Interviewer: The target is a tail protein from metagenomes, possibly a single domain of it: MAAGAWVFTSTGRTSLLNGDFDLDTDLFKIALFLSTSNIGVTSTTFAGVTAEHAAANGYTAGGLPTGGGTALALSGTTTVTVDRTTDPVWTASGGSIVARWAVLYKVAGNVLCYCLLDSTPADVTATTGNTLTVAMNASGIFTLA

The starting design is a 63-residue minibinder: VHDYSNSPFRFRPGAPPTFKVPDLKGKIKKLRMRDKDGHLYELELRVNEDGSVTILSVRRIDN

Modelled complex:
Amino acid sequence: MAAGAWVFTSTGRTSLLNGDFDLDTDLFKIALFLSTSNIGVTSTTFAGVTAEHAAANGYTAGGLPTGGGTALALSGTTTVTVDRTTDPVWTASGGSIVARWAVLYKVAGNVLCYCLLDSTPADVTATTGNTLTVAMNASGIFTLA
Amino acid sequence: VHDYSNSPFRFRPGAPPTFKVPDLKGKIKKLRMRDKDGHLYELELRVNEDGSVTILSVRRIDN
Repeated sequence: MAAGAWVFTSTGRTSLLNGDFDLDTDLFKIALFLSTSNIGVTSTTFAGVTAEHAAANGYTAGGLPTGGGTALALSGTTTVTVDRTTDPVWTASGGSIVARWAVLYKVAGNVLCYCLLDSTPADVTATTGNTLTVAMNASGIFTLA
Repeated sequence: VHDYSNSPFRFRPGAPPTFKVPDLKGKIKKLRMRDKDGHLYELELRVNEDGSVTILSVRRIDN
């Protein structure tokens, strides 16, 4: 099964272009959410998204960073592809990590985008000793063109 | 519940979208971004009437 596509929130799109996101200096993370989450295209702040995975079983509240907070790929042409350099990896311990959604967001700020971990849809479970990786597409997260 | 318990899981969102920003249609915007080598760029872009983005220029601005 494959993850769903990144879905960009209305606020995430405007935050990018209005300067609310600084892709050079702001810290962006990916956090994991349960099937009962309110995440959707109308989500605004990360703080308003409900049902984050508990800080247990190898998961840390707020999730994991997607890079040093600054790494972007630019082509120098009329097409710009935005990427992050680090794939977050959780190792389940002391119990399972069970999640439905991955949410990419600015720390203390707005959601940029989210995706289903399994596009069926279904929950994904990593049992103790196993890892869960949200891997960036080799072609990046999104393109401006 | 779909059980992935017995293998390392890599979940990869699909191909990156080219996204639209209809709330900003008709606007000219500037962004700053760094590439993977640390060079700082200023992008100038237009949000078209359909919300799509046309990049007008990409200019390196660090020395």

How does it sit?

Designer: Binder Phe9 and Phe11 pair backbones with the target strand from Thr131 to Ala135. The binder's next loop crosses target Trp6, Phe8 and Phe142 to reach the helix bearing Leu17, while its later strands meet target Asp24, Leu74 and Val80. All structures and outcomes here are computed, by comparing predicted interfaces, rather than measured.

Interviewer: Each candidate mutates the baseline, the best binder so far. Is binding lost with F9Y+F19L?

Designer: No, a large gain is predicted, and this becomes the baseline. Binder Tyr9 adds contact with target Thr125 and Asn130. In the loop, Leu19 trades target Phe142 for Phe8 and pairs backbones with Thr143. The smaller side chain may let the loop settle closer, but neither mutation can be credited alone.

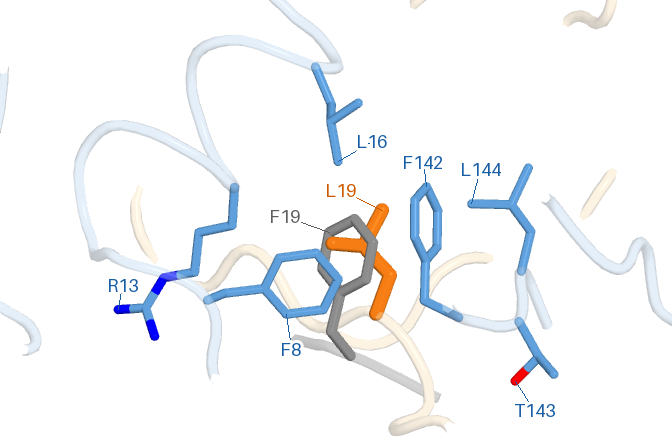
F19L, with the old side chain gray, the new one orange, and target residues including Phe8, Phe142 and Thr143 blue. Dashes in these pictures mark polar contacts in a single prediction; the text follows the consensus of the predictions, so the two can differ.

Interviewer: Rate L19Y+D35V: helps, hurts, or neutral?

Designer: It hurts predicted binding badly. Binder Tyr19 hydrogen-bonds to the backbone of target Arg13, and Val35, on the second strand, meets target Leu72. These added contacts don't explain the drop, though tyrosine may be too bulky here.

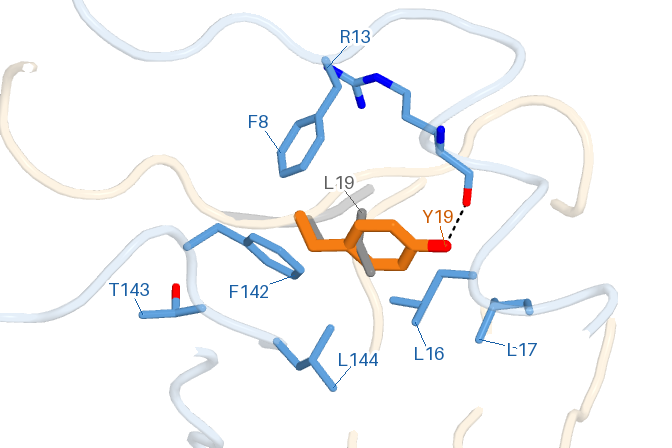
L19Y beside target Arg13, Leu16 and Leu17.

Interviewer: Is the V21H+L43F variant a stronger binder?

Designer: No, it's predicted to be weaker. Binder His21 adds a hydrogen bond to target Thr14, and Phe43 rests against target Leu72, Leu74 and Val80. However, the binder loop loses hydrogen bonds to target Met136 and Asn137, which may outweigh those gains.

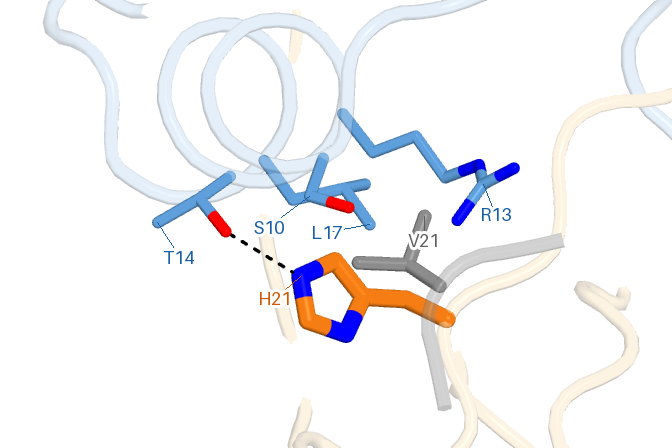
V21H near target Arg13, Thr14 and Leu17.

Interviewer: Evaluate F11Y+P16K+R32K against the baseline.

Designer: It probably matches the baseline, so it isn't kept. Binder Tyr11 retains phenylalanine's contacts and adds target Met1. Lys16 leaves target Phe142 but stays against Gly140 and hydrogen-bonds to the Ser139 backbone. Binder position 32 hardly participates either way.

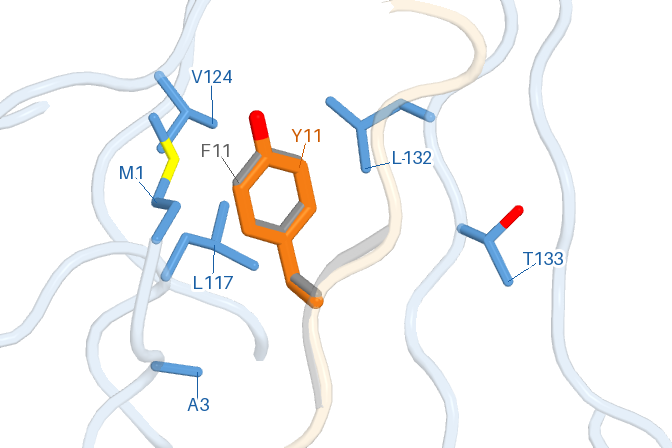
F11Y among target Met1, Leu117, Val124 and Leu132.

Interviewer: Is binding lost with P13R?

Designer: Yes, predicted binding declines. The binder's loop proline nestles against target Trp6, Cys115 and Val134, whereas arginine only grazes Asn137, and the binder shifts. A compact ring seems to suit this nonpolar patch better than a long, charged chain.

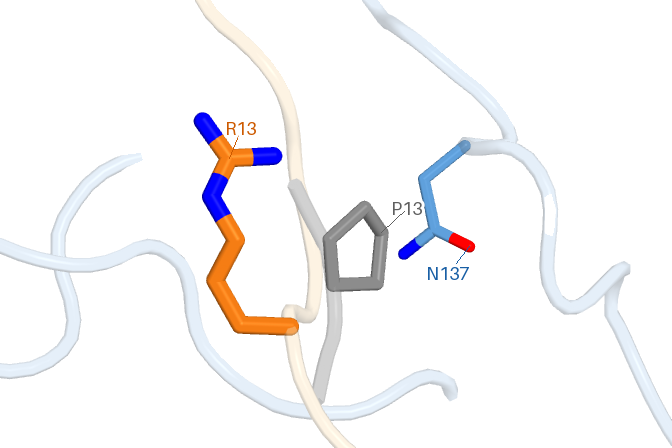
P13R near target Asn137, with the old binder overlaid on the new pose.

Interviewer: Does P13D+L19S help, hurt, or do neither?

Designer: It hurts greatly in the prediction. No reliable placement emerges, so the new contacts are unknown. Both mutations put polar groups where the loop met hydrophobic target surface, a plausible cause.

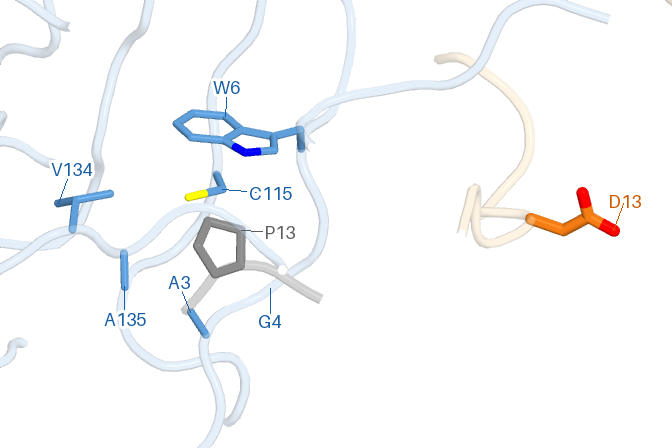
P13D overlaid on the earlier pose, near target Trp6, Cys115 and Val134.

Interviewer: Does L24E+R34V bind more strongly?

Designer: No, it's expected to be far weaker, and its position on the target is uncertain. In the baseline, binder Leu24 touches target Leu17, and binder Arg34 forms a salt bridge with target Asp24. Charging the first or neutralizing the second could be responsible.

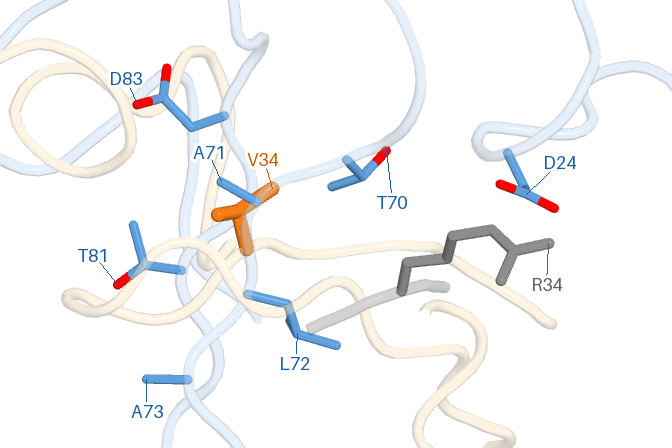
R34V overlaid on the earlier pose, near target Asp24 and Thr70.

Interviewer: How does I55L compare with the baseline?

Designer: It probably performs alike, and isoleucine stays. On the binder's fourth strand, Ile55 lies against target Val80 and Ala145, which leucine merely brushes. That looser fit appears tolerable.

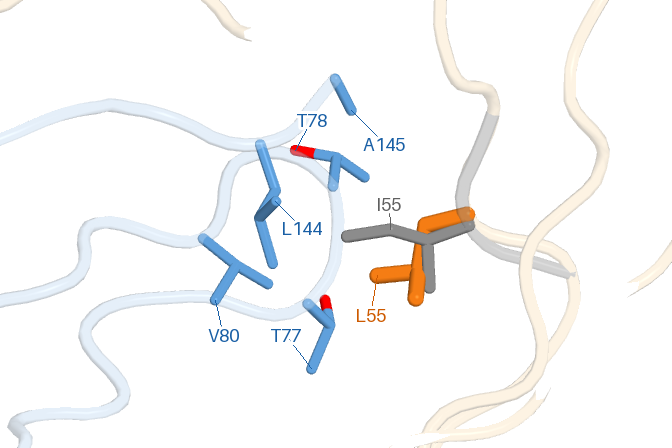
I55L beside target Thr78, Val80 and Ala145.

Interviewer: Does P16Y cost any binding?

Designer: Yes, modelled binding falls. Binder Pro16 lies along target Ser139 through Phe142, while tyrosine keeps only Ile141 and Phe142. The earlier lysine stayed in touch with target Ser139 and Gly140, so reaching that loop may matter more than having proline.

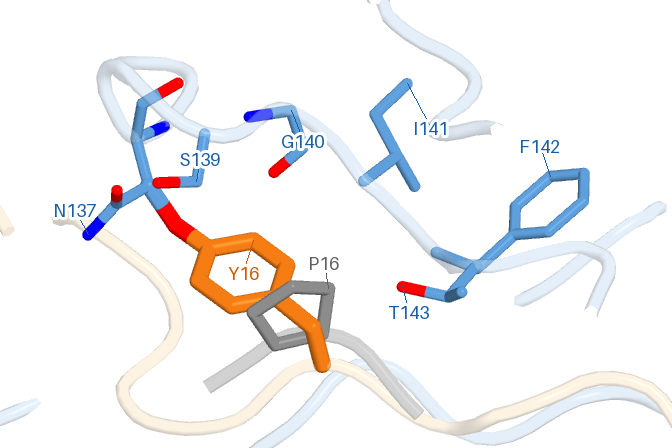
P16Y beside target Ser139, Gly140, Ile141 and Phe142.

Interviewer: How would you rate P13F+Y41E?

Designer: It's predicted to hurt severely. Binder Phe13 still covers target Trp6 and Cys115, but neighboring loop residues lose hydrogen bonds. On the third strand, Glu41 gives up tyrosine's contact with target Leu74. Loop crowding or charge near a nonpolar surface could each contribute.

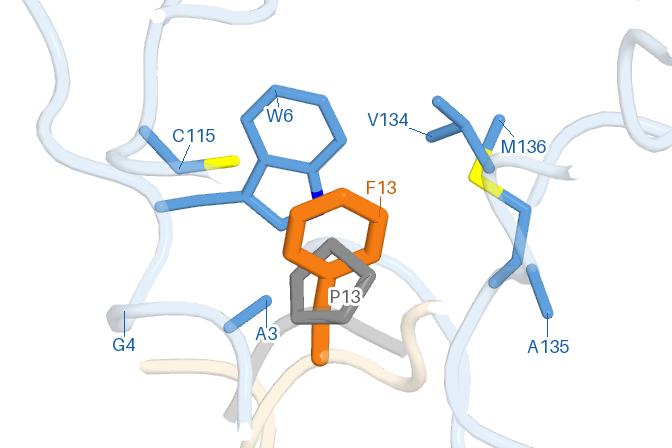
P13F among target Ala3, Trp6, Cys115 and Met136.

Interviewer: Is Y9F+P13G a stronger binder?

Designer: No, it's computed to be weaker. Both positions still make backbone hydrogen bonds, but binder Phe9 loses the packing around target Ala126, and Gly13 has no side chain to offer target Trp6. Backbone pairing apparently can't replace that packing.

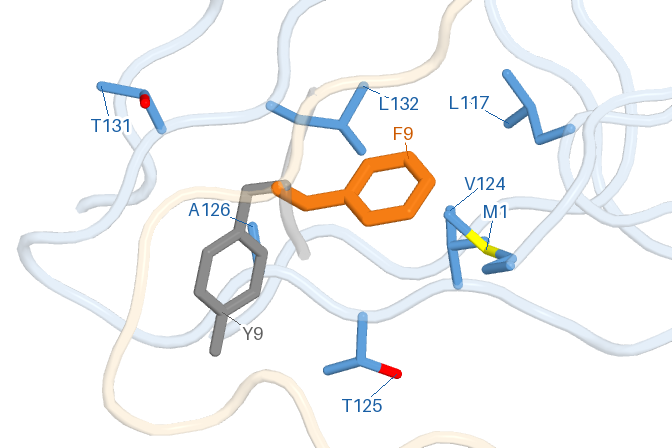
Y9F near target Val124, Thr125 and Ala126.

Interviewer: Evaluate Y9F+R12E+P17L against the baseline.

Designer: It probably underperforms by a wide margin. This time binder Phe9 keeps tyrosine's contacts. Glu12 loses arginine's hydrogen bond to the target Met136 backbone, and Leu17 holds target Phe8 but leaves Trp6 and Phe142. That points toward the loop mutations without separating them.

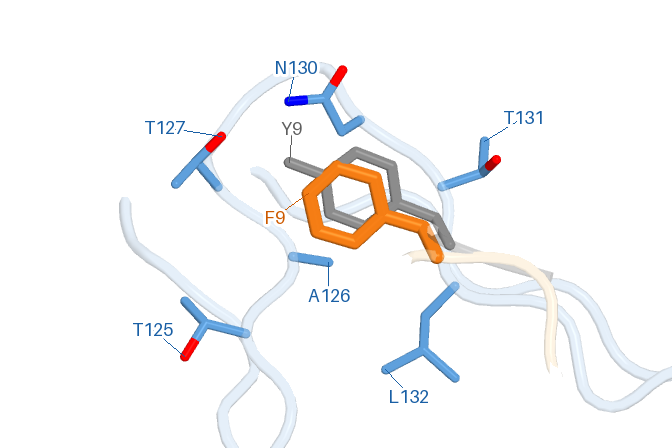
Y9F beside target Thr125, Ala126 and Asn130.

Interviewer: Is binding lost with L19Q?

Designer: Yes, it's predicted to decline. Binder Gln19 preserves backbone pairing with target Thr143 but loses Leu16 and Leu144. A polar amide is presumably a poorer partner for those leucines.

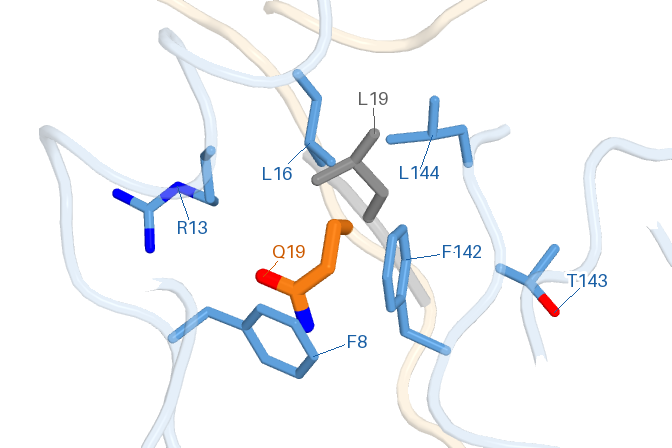
L19Q among target Phe8, Leu16 and Leu144.

Interviewer: Rate V58Q: helps, hurts, or neutral?

Designer: It helps predicted binding and joins the baseline. On the binder's fourth strand, valine simply touches target Leu74, whereas the longer glutamine hydrogen-bonds to that residue's backbone. This may explain the gain, although contacts also change elsewhere, with binder Leu45 reaching target Leu17.

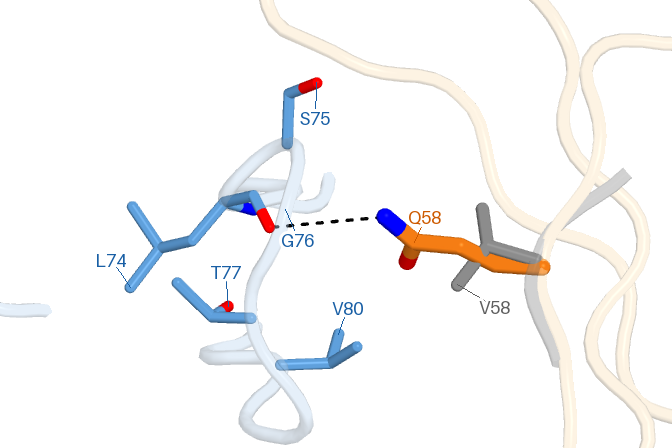
V58Q near target Leu74, Ser75 and Gly76.

Interviewer: Is the F11A+K29L+L31I variant stronger?

Designer: Yes, it's predicted to be stronger, and all three carry forward. In the outgoing baseline, binder Phe11 contributes only backbone pairing with target Ala135. Alanine also pairs with target Thr133 and touches Leu117. On the binder's second strand, Leu29 replaces a charged residue against target Leu17, and Ile31 joins it there. Better hydrophobic cover may help, but no mutation is isolated.

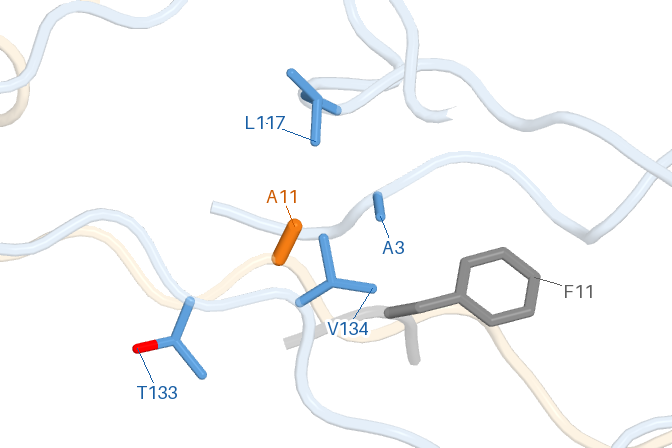
F11A near target Leu117 and Thr133, with the old binder overlaid on the new pose.

Interviewer: How does R10Y+P13A compare with that baseline?

Designer: It probably falls far short. Binder Tyr10 cannot make arginine's salt bridge to target Asp87, and Ala13 keeps target Trp6 but loses Ala3 and Val134. New backbone hydrogen bonds apparently don't compensate.

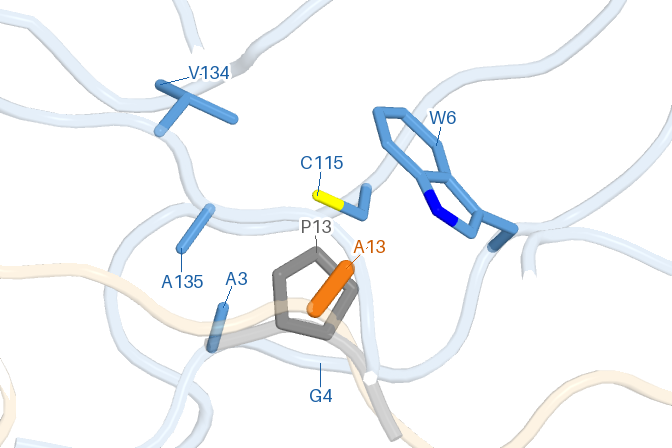
P13A beside target Ala3, Trp6 and Val134.

Interviewer: Is binding lost with S7H?

Designer: No, it's preserved in the prediction, and the baseline stands. Binder Ser7 only skims target Asn130, while histidine reaches Thr127. This peripheral loop contact seems to add little.

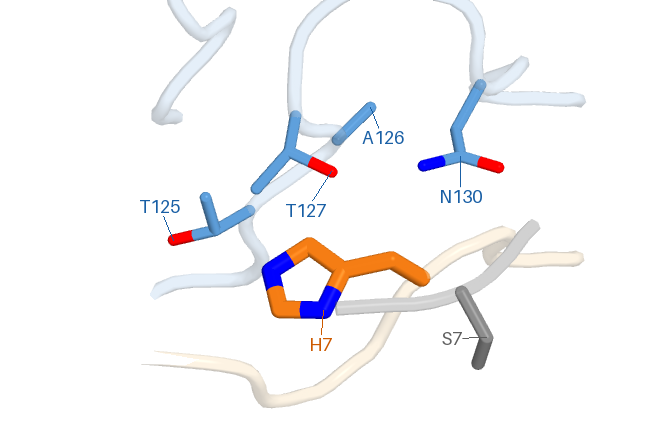
S7H near target Thr127 and Asn130.

Interviewer: Is R34I+L40Y+I55S helpful, harmful, or neutral?

Designer: Very harmful to predicted binding, with no dependable pose to inspect. In the baseline, binder Arg34 and Leu40 meet target Asp24, and Ile55 sits against target Val80 and Leu144. Removing the salt bridge or the hydrophobic packing could matter, as could tyrosine's bulk.

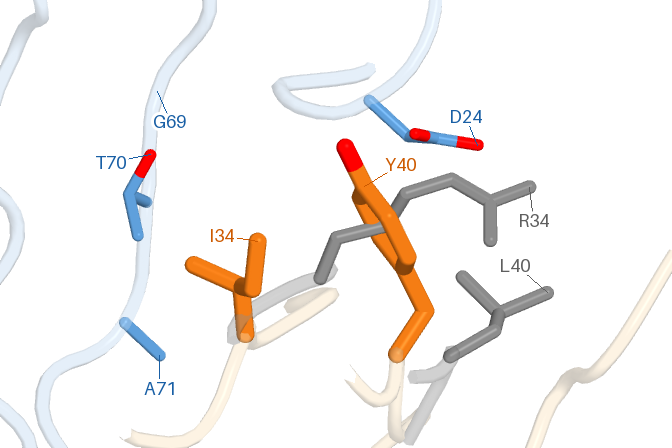
R34I and L40Y overlaid on the earlier pose, near target Asp24 and Thr70.

Interviewer: Which design ranks best overall?

Designer: The one carrying F9Y+F11A+F19L+K29L+L31I+V58Q: VHDYSNSPYRARPGAPPTLKVPDLKGKILKIRMRDKDGHLYELELRVNEDGSVTILSQRRIDN

It is predicted to be far better than the start, and its interface is modelled with confidence.

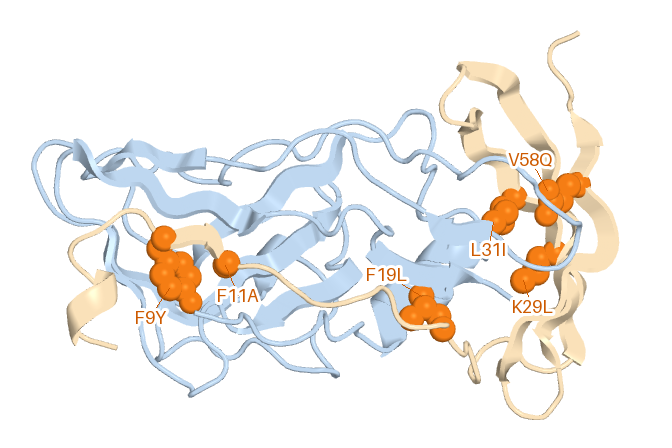
The final complex, with the target pale blue, the binder pale orange, and side chains that differ from the start as orange spheres.

Interviewer: What does this target want from a binder?

Designer: The predictions favor a first strand paired with target Thr131 to Ala135, carrying binder Tyr9, an Arg10 that reaches target Asp87, and a position 11 that can be as small as alanine. In the binder's loop, they favor compact nonpolar residues: Pro13 against target Trp6, then Pro16, Pro17 and Leu19 across target Phe8 and Phe142.

Further along, the favored design surrounds target Leu17 with aliphatic side chains at binder positions 21, 24, 29, 31 and 45. It keeps binder Arg34 opposite target Asp24 and a hydrophobic position 55 near target Val80. Glutamine is preferred to valine at binder position 58, though its hydrogen bond is absent from the final model.

The clearest things to avoid, each seen alone, are arginine at binder position 13, tyrosine at 16 and glutamine at 19. Removing either salt bridge also looks risky, but that evidence comes only from combined mutations.